User: The target is a DUF2258 domain-containing protein from the TACK group: MPKEDETRDLERAEEYEQTIARATAIGKNKMELSTGLIIAARYADKLRRVALVAFSKMVPKDIIIRDISELNKQLYDVIVNQMKIDKLDVIRILVDAEYDEQNQKLVFSNVRIIRYLTEEQCSKKYEEVNKQLEEYKKKYEELSRQVEEFKEKIRQVEEALKALT

The starting nanobody is: QVQLQESGGGLVQAGGSLRLSCAASGSTDGINAMGWYRQAPGKQRELVAVIELLNKNYADSVKGRFTISRDNAKNTVYLQMDSLRPEDTAVYYCNAEQQDFIPRDYWGQGTQVTVSS

How does it sit on the target?

Expert: Its CDR2 residues Leu53 and Leu54 lie against a largely hydrophobic patch, while Asn55 hydrogen-bonds to the target's backbone. CDR1 meets target Gln82 and Lys84, with framework Arg70 and Asn72 also at Gln82. CDR3 reaches the target helix carrying Lys125 and Val129. Numbering is sequential along each chain. All structures and outcomes here are computed predictions about the interface, not measurements. Each variant is built on and compared with the best design so far, the reference.

User: Binder Ile102 only grazes target Val129. Is Ile102→Arg likely to harm binding?

Expert: Yes, it is predicted to be harmful. No reliable pose emerges, and so light an original contact does little to explain the loss.

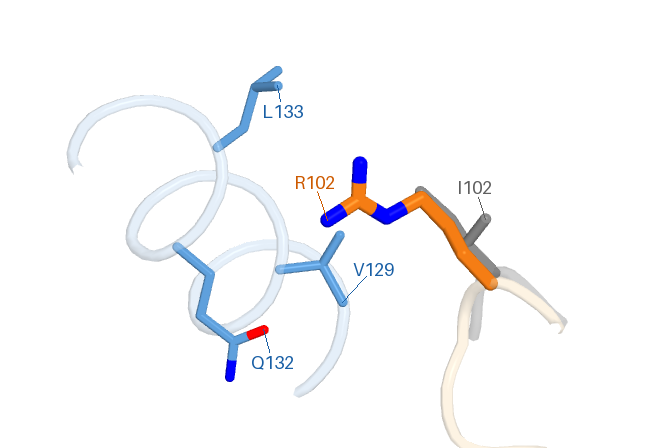
Ile102→Arg, with the old side chain gray, the new one orange, and target Val129, Gln132 and Leu133 blue. Each close-up shows one of several predicted models, with close polar atoms joined by dashes; some don't hold up in repeat predictions, and the text doesn't count them.

User: Binder Asn55 rests on target Asn110 and Val111 and hydrogen-bonds to their backbone. Tell me plainly whether Asn55→Lys helps or harms.

Expert: It harms predicted binding severely, leaving the nanobody's placement uncertain. Long, charged lysine probably cannot reproduce the short amide's hydrogen bonds.

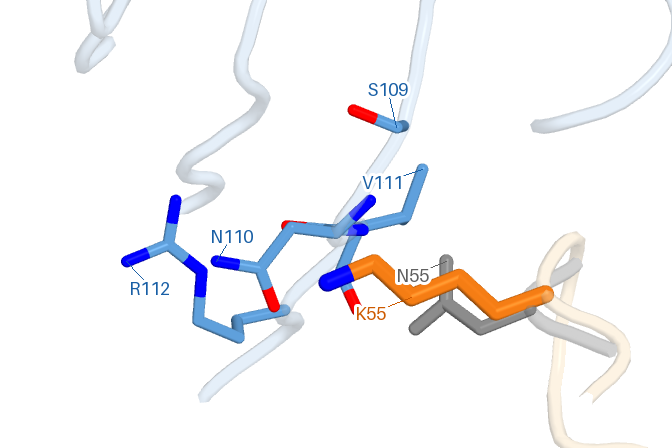
Asn55→Lys, overlaid on the reference pose beside target Asn110, Val111 and Arg112.

User: Binder Leu53 nestles against target Val78, Met83 and Ile113. Is the Leu53→Gly variant going to bind worse?

Expert: Yes, far worse in the prediction, with no dependable pose. Removing the side chain presumably leaves that hydrophobic patch uncovered and may loosen the loop.

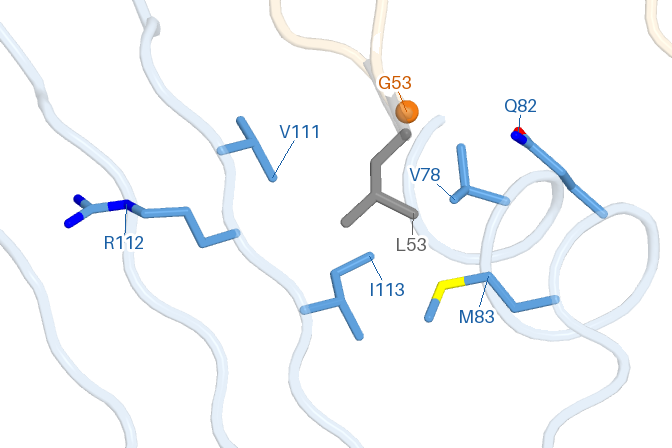
Leu53→Gly among target Val78, Met83 and Ile113.

User: The backbone of binder Asn32 hydrogen-bonds to target Gln82. Is Asn32→Asp likely to be harmful?

Expert: Yes, binding is expected to suffer, and the new contacts are uncertain. Aspartate keeps the same backbone, so the cost may come from placing a charge at the interface.

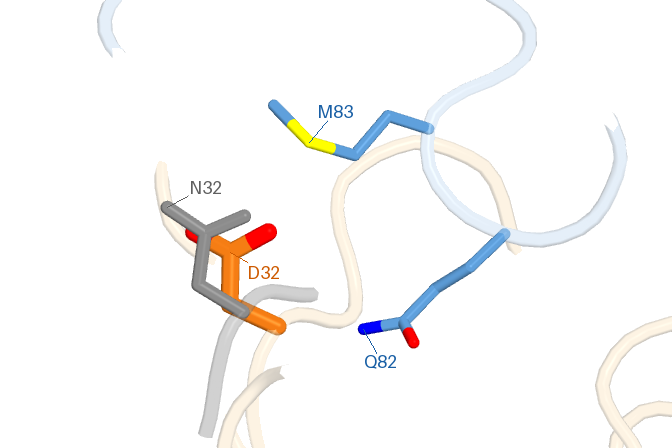
Asn32→Asp near target Gln82 and Met83.

User: Does Asn55→Ile, replacing the amide bonded to target Asn110 and Val111, help or harm?

Expert: It greatly harms modelled binding, and no trustworthy arrangement appears. Isoleucine is similar in size, but its branched side chain cannot hydrogen-bond, which likely matters here.

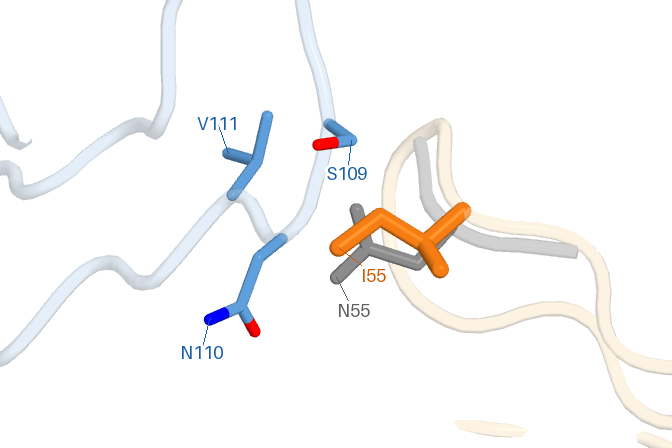
Asn55→Ile, superimposed on the reference pose by target Ser109, Asn110 and Val111.

User: Is Leu53→Glu, at the contact with target Val78, Met83 and Ile113, going to bind worse?

Expert: Yes, it is predicted to bind much worse. The pose is unresolved, but burying a carboxylate among nonpolar side chains is probably costly.

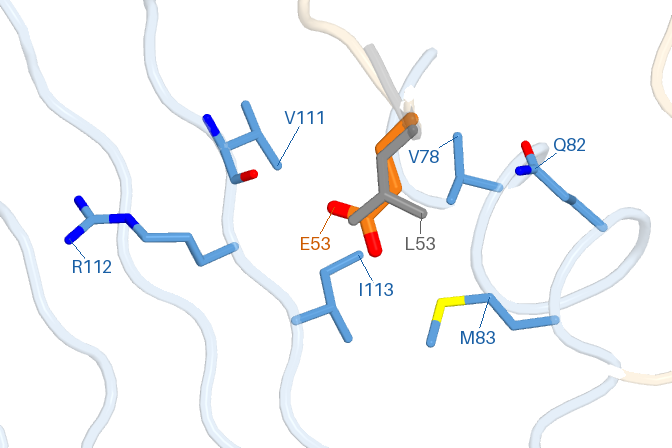
Leu53→Glu, laid onto the reference pose with target Val78, Met83 and Ile113.

User: Is Asn55→Tyr likely to be harmful, where asparagine holds the backbone of target Asn110 and Val111?

Expert: Yes, very harmful by prediction, with no convincing placement. Tyrosine can hydrogen-bond, but its hydroxyl probably sits too far out to replace the amide.

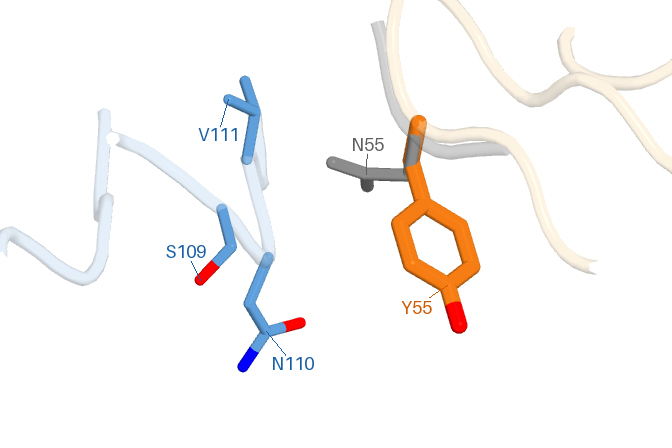
Asn55→Tyr, overlaid on the reference pose near target Ser109, Asn110 and Val111.

User: Binder Leu53 touches target Val78, Met83 and Ile113, and binder Asp100 forms a salt bridge with target Lys125. Does Leu53→Phe + Asp100→Tyr help or harm?

Expert: It helps predicted binding, and both substitutions enter the reference. Phe53 lies against target Met83, Val111, Arg112 and Ile113, and Tyr100 against target Arg115 and Lys125. Binder Gly30 gains a backbone-to-backbone hydrogen bond with target Met83, while binder Asp29 loses its salt bridge to target Lys84. Broader aromatic packing may outweigh the lost charge pairs, though neither substitution can be credited alone.

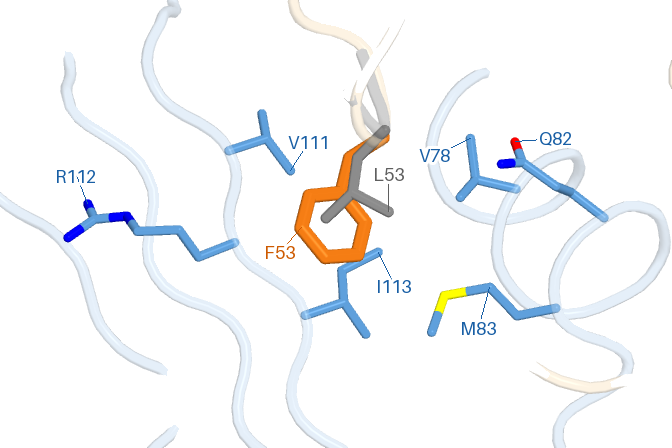
Leu53→Phe with target Met83, Val111, Arg112 and Ile113.

User: With binder Phe53 now against target Met83, Val111, Arg112 and Ile113, is the Phe53→Trp variant going to bind worse?

Expert: Yes, far worse, as modelled. It finds no reliable pose, perhaps because the larger indole overfills the space.

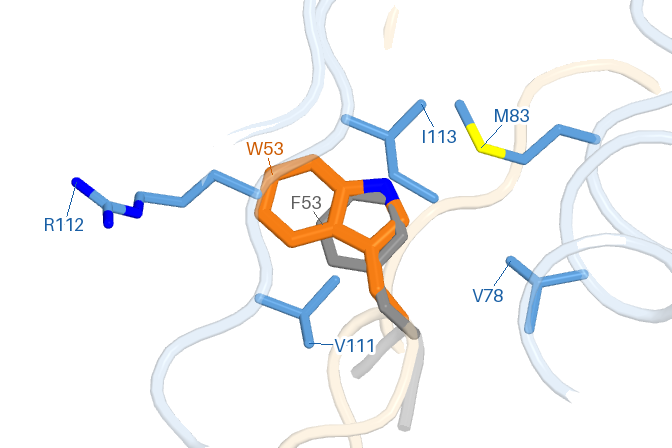
Phe53→Trp among target Val78, Met83, Val111 and Ile113.

User: Binder Asn55 still bonds to target Asn110 and Val111, while binder Arg104 has no consistent partner. Is Asn55→Tyr + Arg104→Ile likely to be harmful?

Expert: Yes, the predicted loss is large and the docking uncertain. Tyrosine at 55 is damaging alone in the starting design, so it is the likelier cause; the effect of Ile104 cannot be separated.

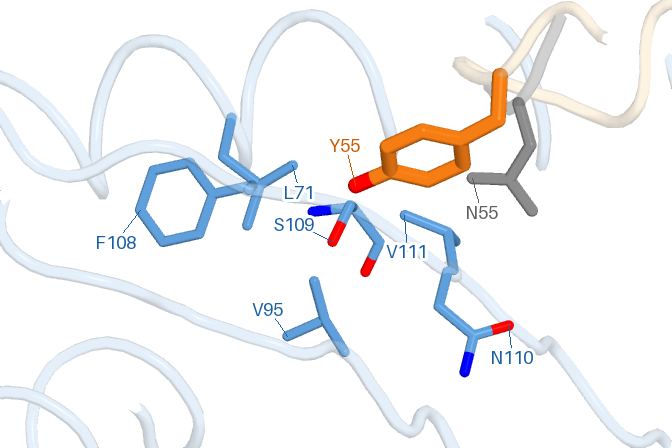
Asn55→Tyr, superimposed on the reference pose near target Leu71, Phe108, Asn110 and Val111.

User: In this reference, binder Ile102 leans on target Val129. Tell me plainly whether Ile102→Asp helps or harms.

Expert: It harms computed binding. Asp102 makes no lasting contact, and binder Gly30 loses its bond to target Met83, although binder Tyr100 picks up target Leu117. Aspartate is probably a poor partner for the nonpolar valine.

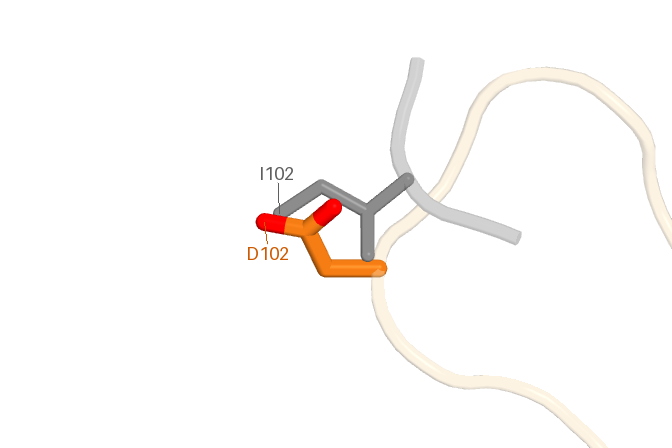
Ile102→Asp, with the old binder laid onto the new pose and no target residue close enough to draw.

User: Is Asn55→Phe, at the backbone contact with target Asn110 and Val111, going to bind worse?

Expert: Yes, much worse in the prediction, without a credible pose. Like lysine, isoleucine and tyrosine, phenylalanine lacks the compact amide that this site appears to need.

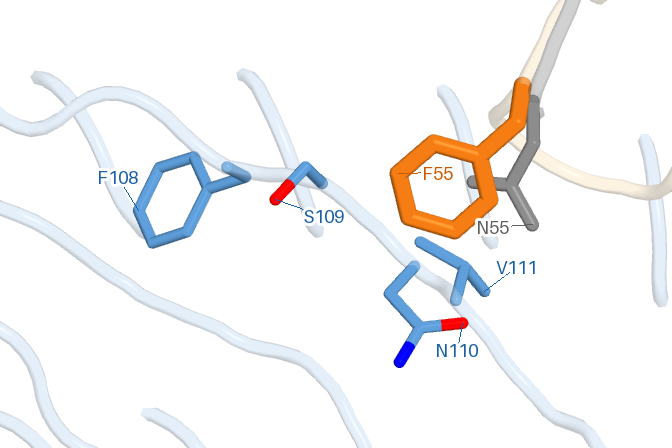
Asn55→Phe, overlaid on the reference pose beside target Phe108, Asn110 and Val111.

User: Is Phe53→Met likely to be harmful, replacing the ring against target Met83, Val111, Arg112 and Ile113?

Expert: Yes, it is predicted to be very harmful. Met53 trades target Val111 for Val78 and keeps the other partners, but the backbone bonds from binder Gly30 and Ile31 to target Met83 and Gln82 disappear. The rigid ring may help seat CDR1 in a way that flexible methionine cannot.

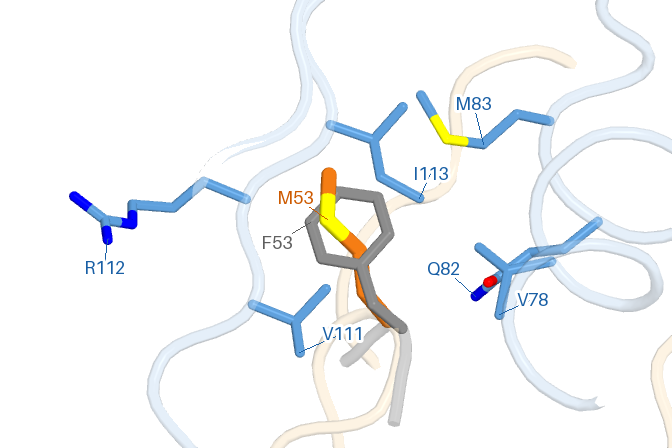
Phe53→Met with target Val78, Gln82, Met83 and Val111.

User: Binder Asp29 now simply rests against target Lys84. Does Asp29→Arg help or harm?

Expert: It helps predicted binding and joins the reference. Arg29 still touches target Lys84, hydrogen-bonds to its backbone and forms a salt bridge with target Asp86. Those gains apparently outweigh the nearby positive charge of target Arg115.

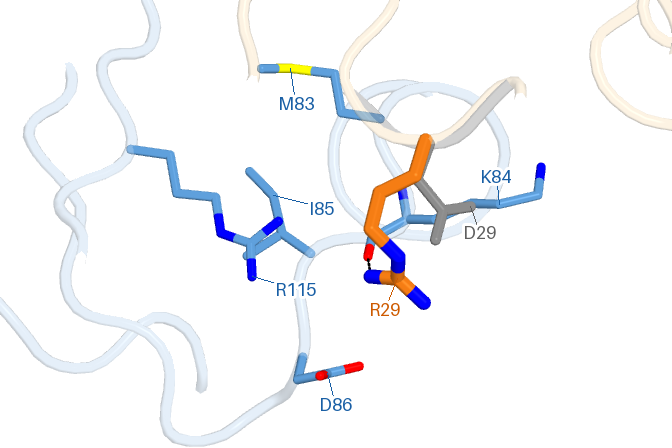
Asp29→Arg beside target Lys84, Asp86 and Arg115.

User: Binder Pro103 makes no persistent contact with the target. Is the Pro103→Arg variant going to bind worse?

Expert: No, it is expected to bind better, and it becomes the reference. Arg103 has no regular partner either, but binder Asn32 regains the backbone bond to target Gln82 seen in the starting design. Replacing proline may let CDR3 settle differently, though the contacts give no direct explanation.

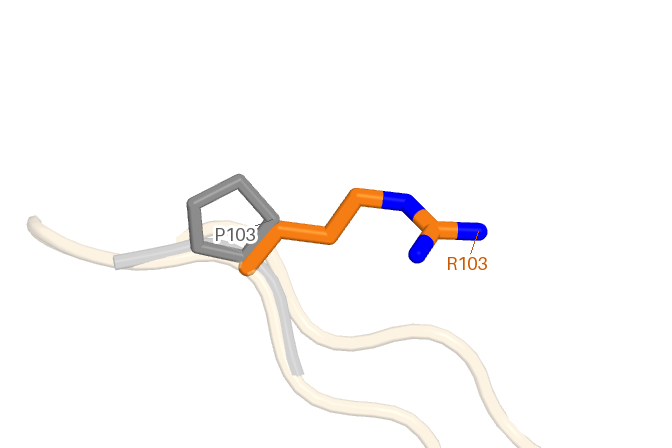
Pro103→Arg, with no target residue near enough to be shown.

User: Binder Leu54 touches target Gln74, Leu75, Val78 and Val111, and binder Phe101 touches target Leu117, Cys122, Lys125 and Val129. Is Leu54→Ile + Phe101→Trp likely to be harmful?

Expert: Yes, predicted binding weakens, so the reference stands. Ile54 loses target Leu75 and Val78, and Trp101 loses target Leu117 and Cys122. Both new shapes seem to fit less closely, but either or both could be responsible.

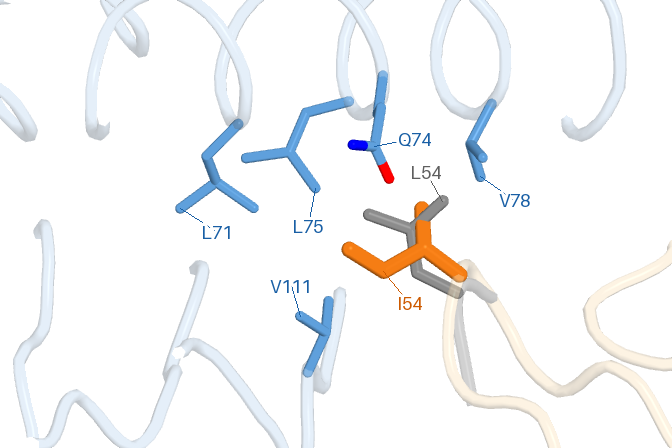
Leu54→Ile among target Gln74, Leu75, Val78 and Val111.

User: Which design comes out best overall?

Expert: The one carrying Asp29→Arg + Leu53→Phe + Asp100→Tyr + Pro103→Arg. It is predicted to bind far better than the start, with a confidently modelled interface.

Its sequence is: QVQLQESGGGLVQAGGSLRLSCAASGSTRGINAMGWYRQAPGKQRELVAVIEFLNKNYADSVKGRFTISRDNAKNTVYLQMDSLRPEDTAVYYCNAEQQYFIRRDYWGQGTQVTVSS

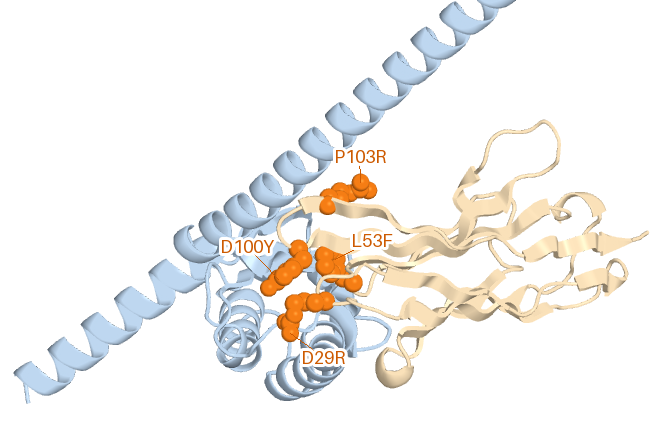
The whole final complex, with the target pale blue, the binder pale orange and the side chains that differ from the start as orange spheres.

User: What does this target want from a binder?

Expert: The predictions favor a closely fitted CDR2. That means asparagine at 55 to bond with the backbone of target Asn110 and Val111, and phenylalanine at 53 to cover the patch around target Met83 and Ile113. Leucine at 54 extends that packing, though it is varied only in a pair.

In CDR1, they favor arginine at 29 reaching target Asp86, with the backbone of binder residues 30 to 32 bonded to target Gln82 and Met83. Framework Arg70 and Asn72 add hydrogen bonds to target Gln82 and Asp77, but no variant probes them.

In CDR3, the favored combination has Tyr100 against target Arg115 and Phe101 against the helix bearing target Lys125 and Val129, both judged only through paired substitutions. Isoleucine is preferred at 102, and arginine over proline at 103.

The predictions argue against swapping the amide at 55 for a long, branched or aromatic side chain, and against aspartate at 32 or either charge at 102. At 53, they disfavor glycine, glutamate and even tryptophan or methionine, which suggests that this patch needs a matching shape as well as a hydrophobic partner.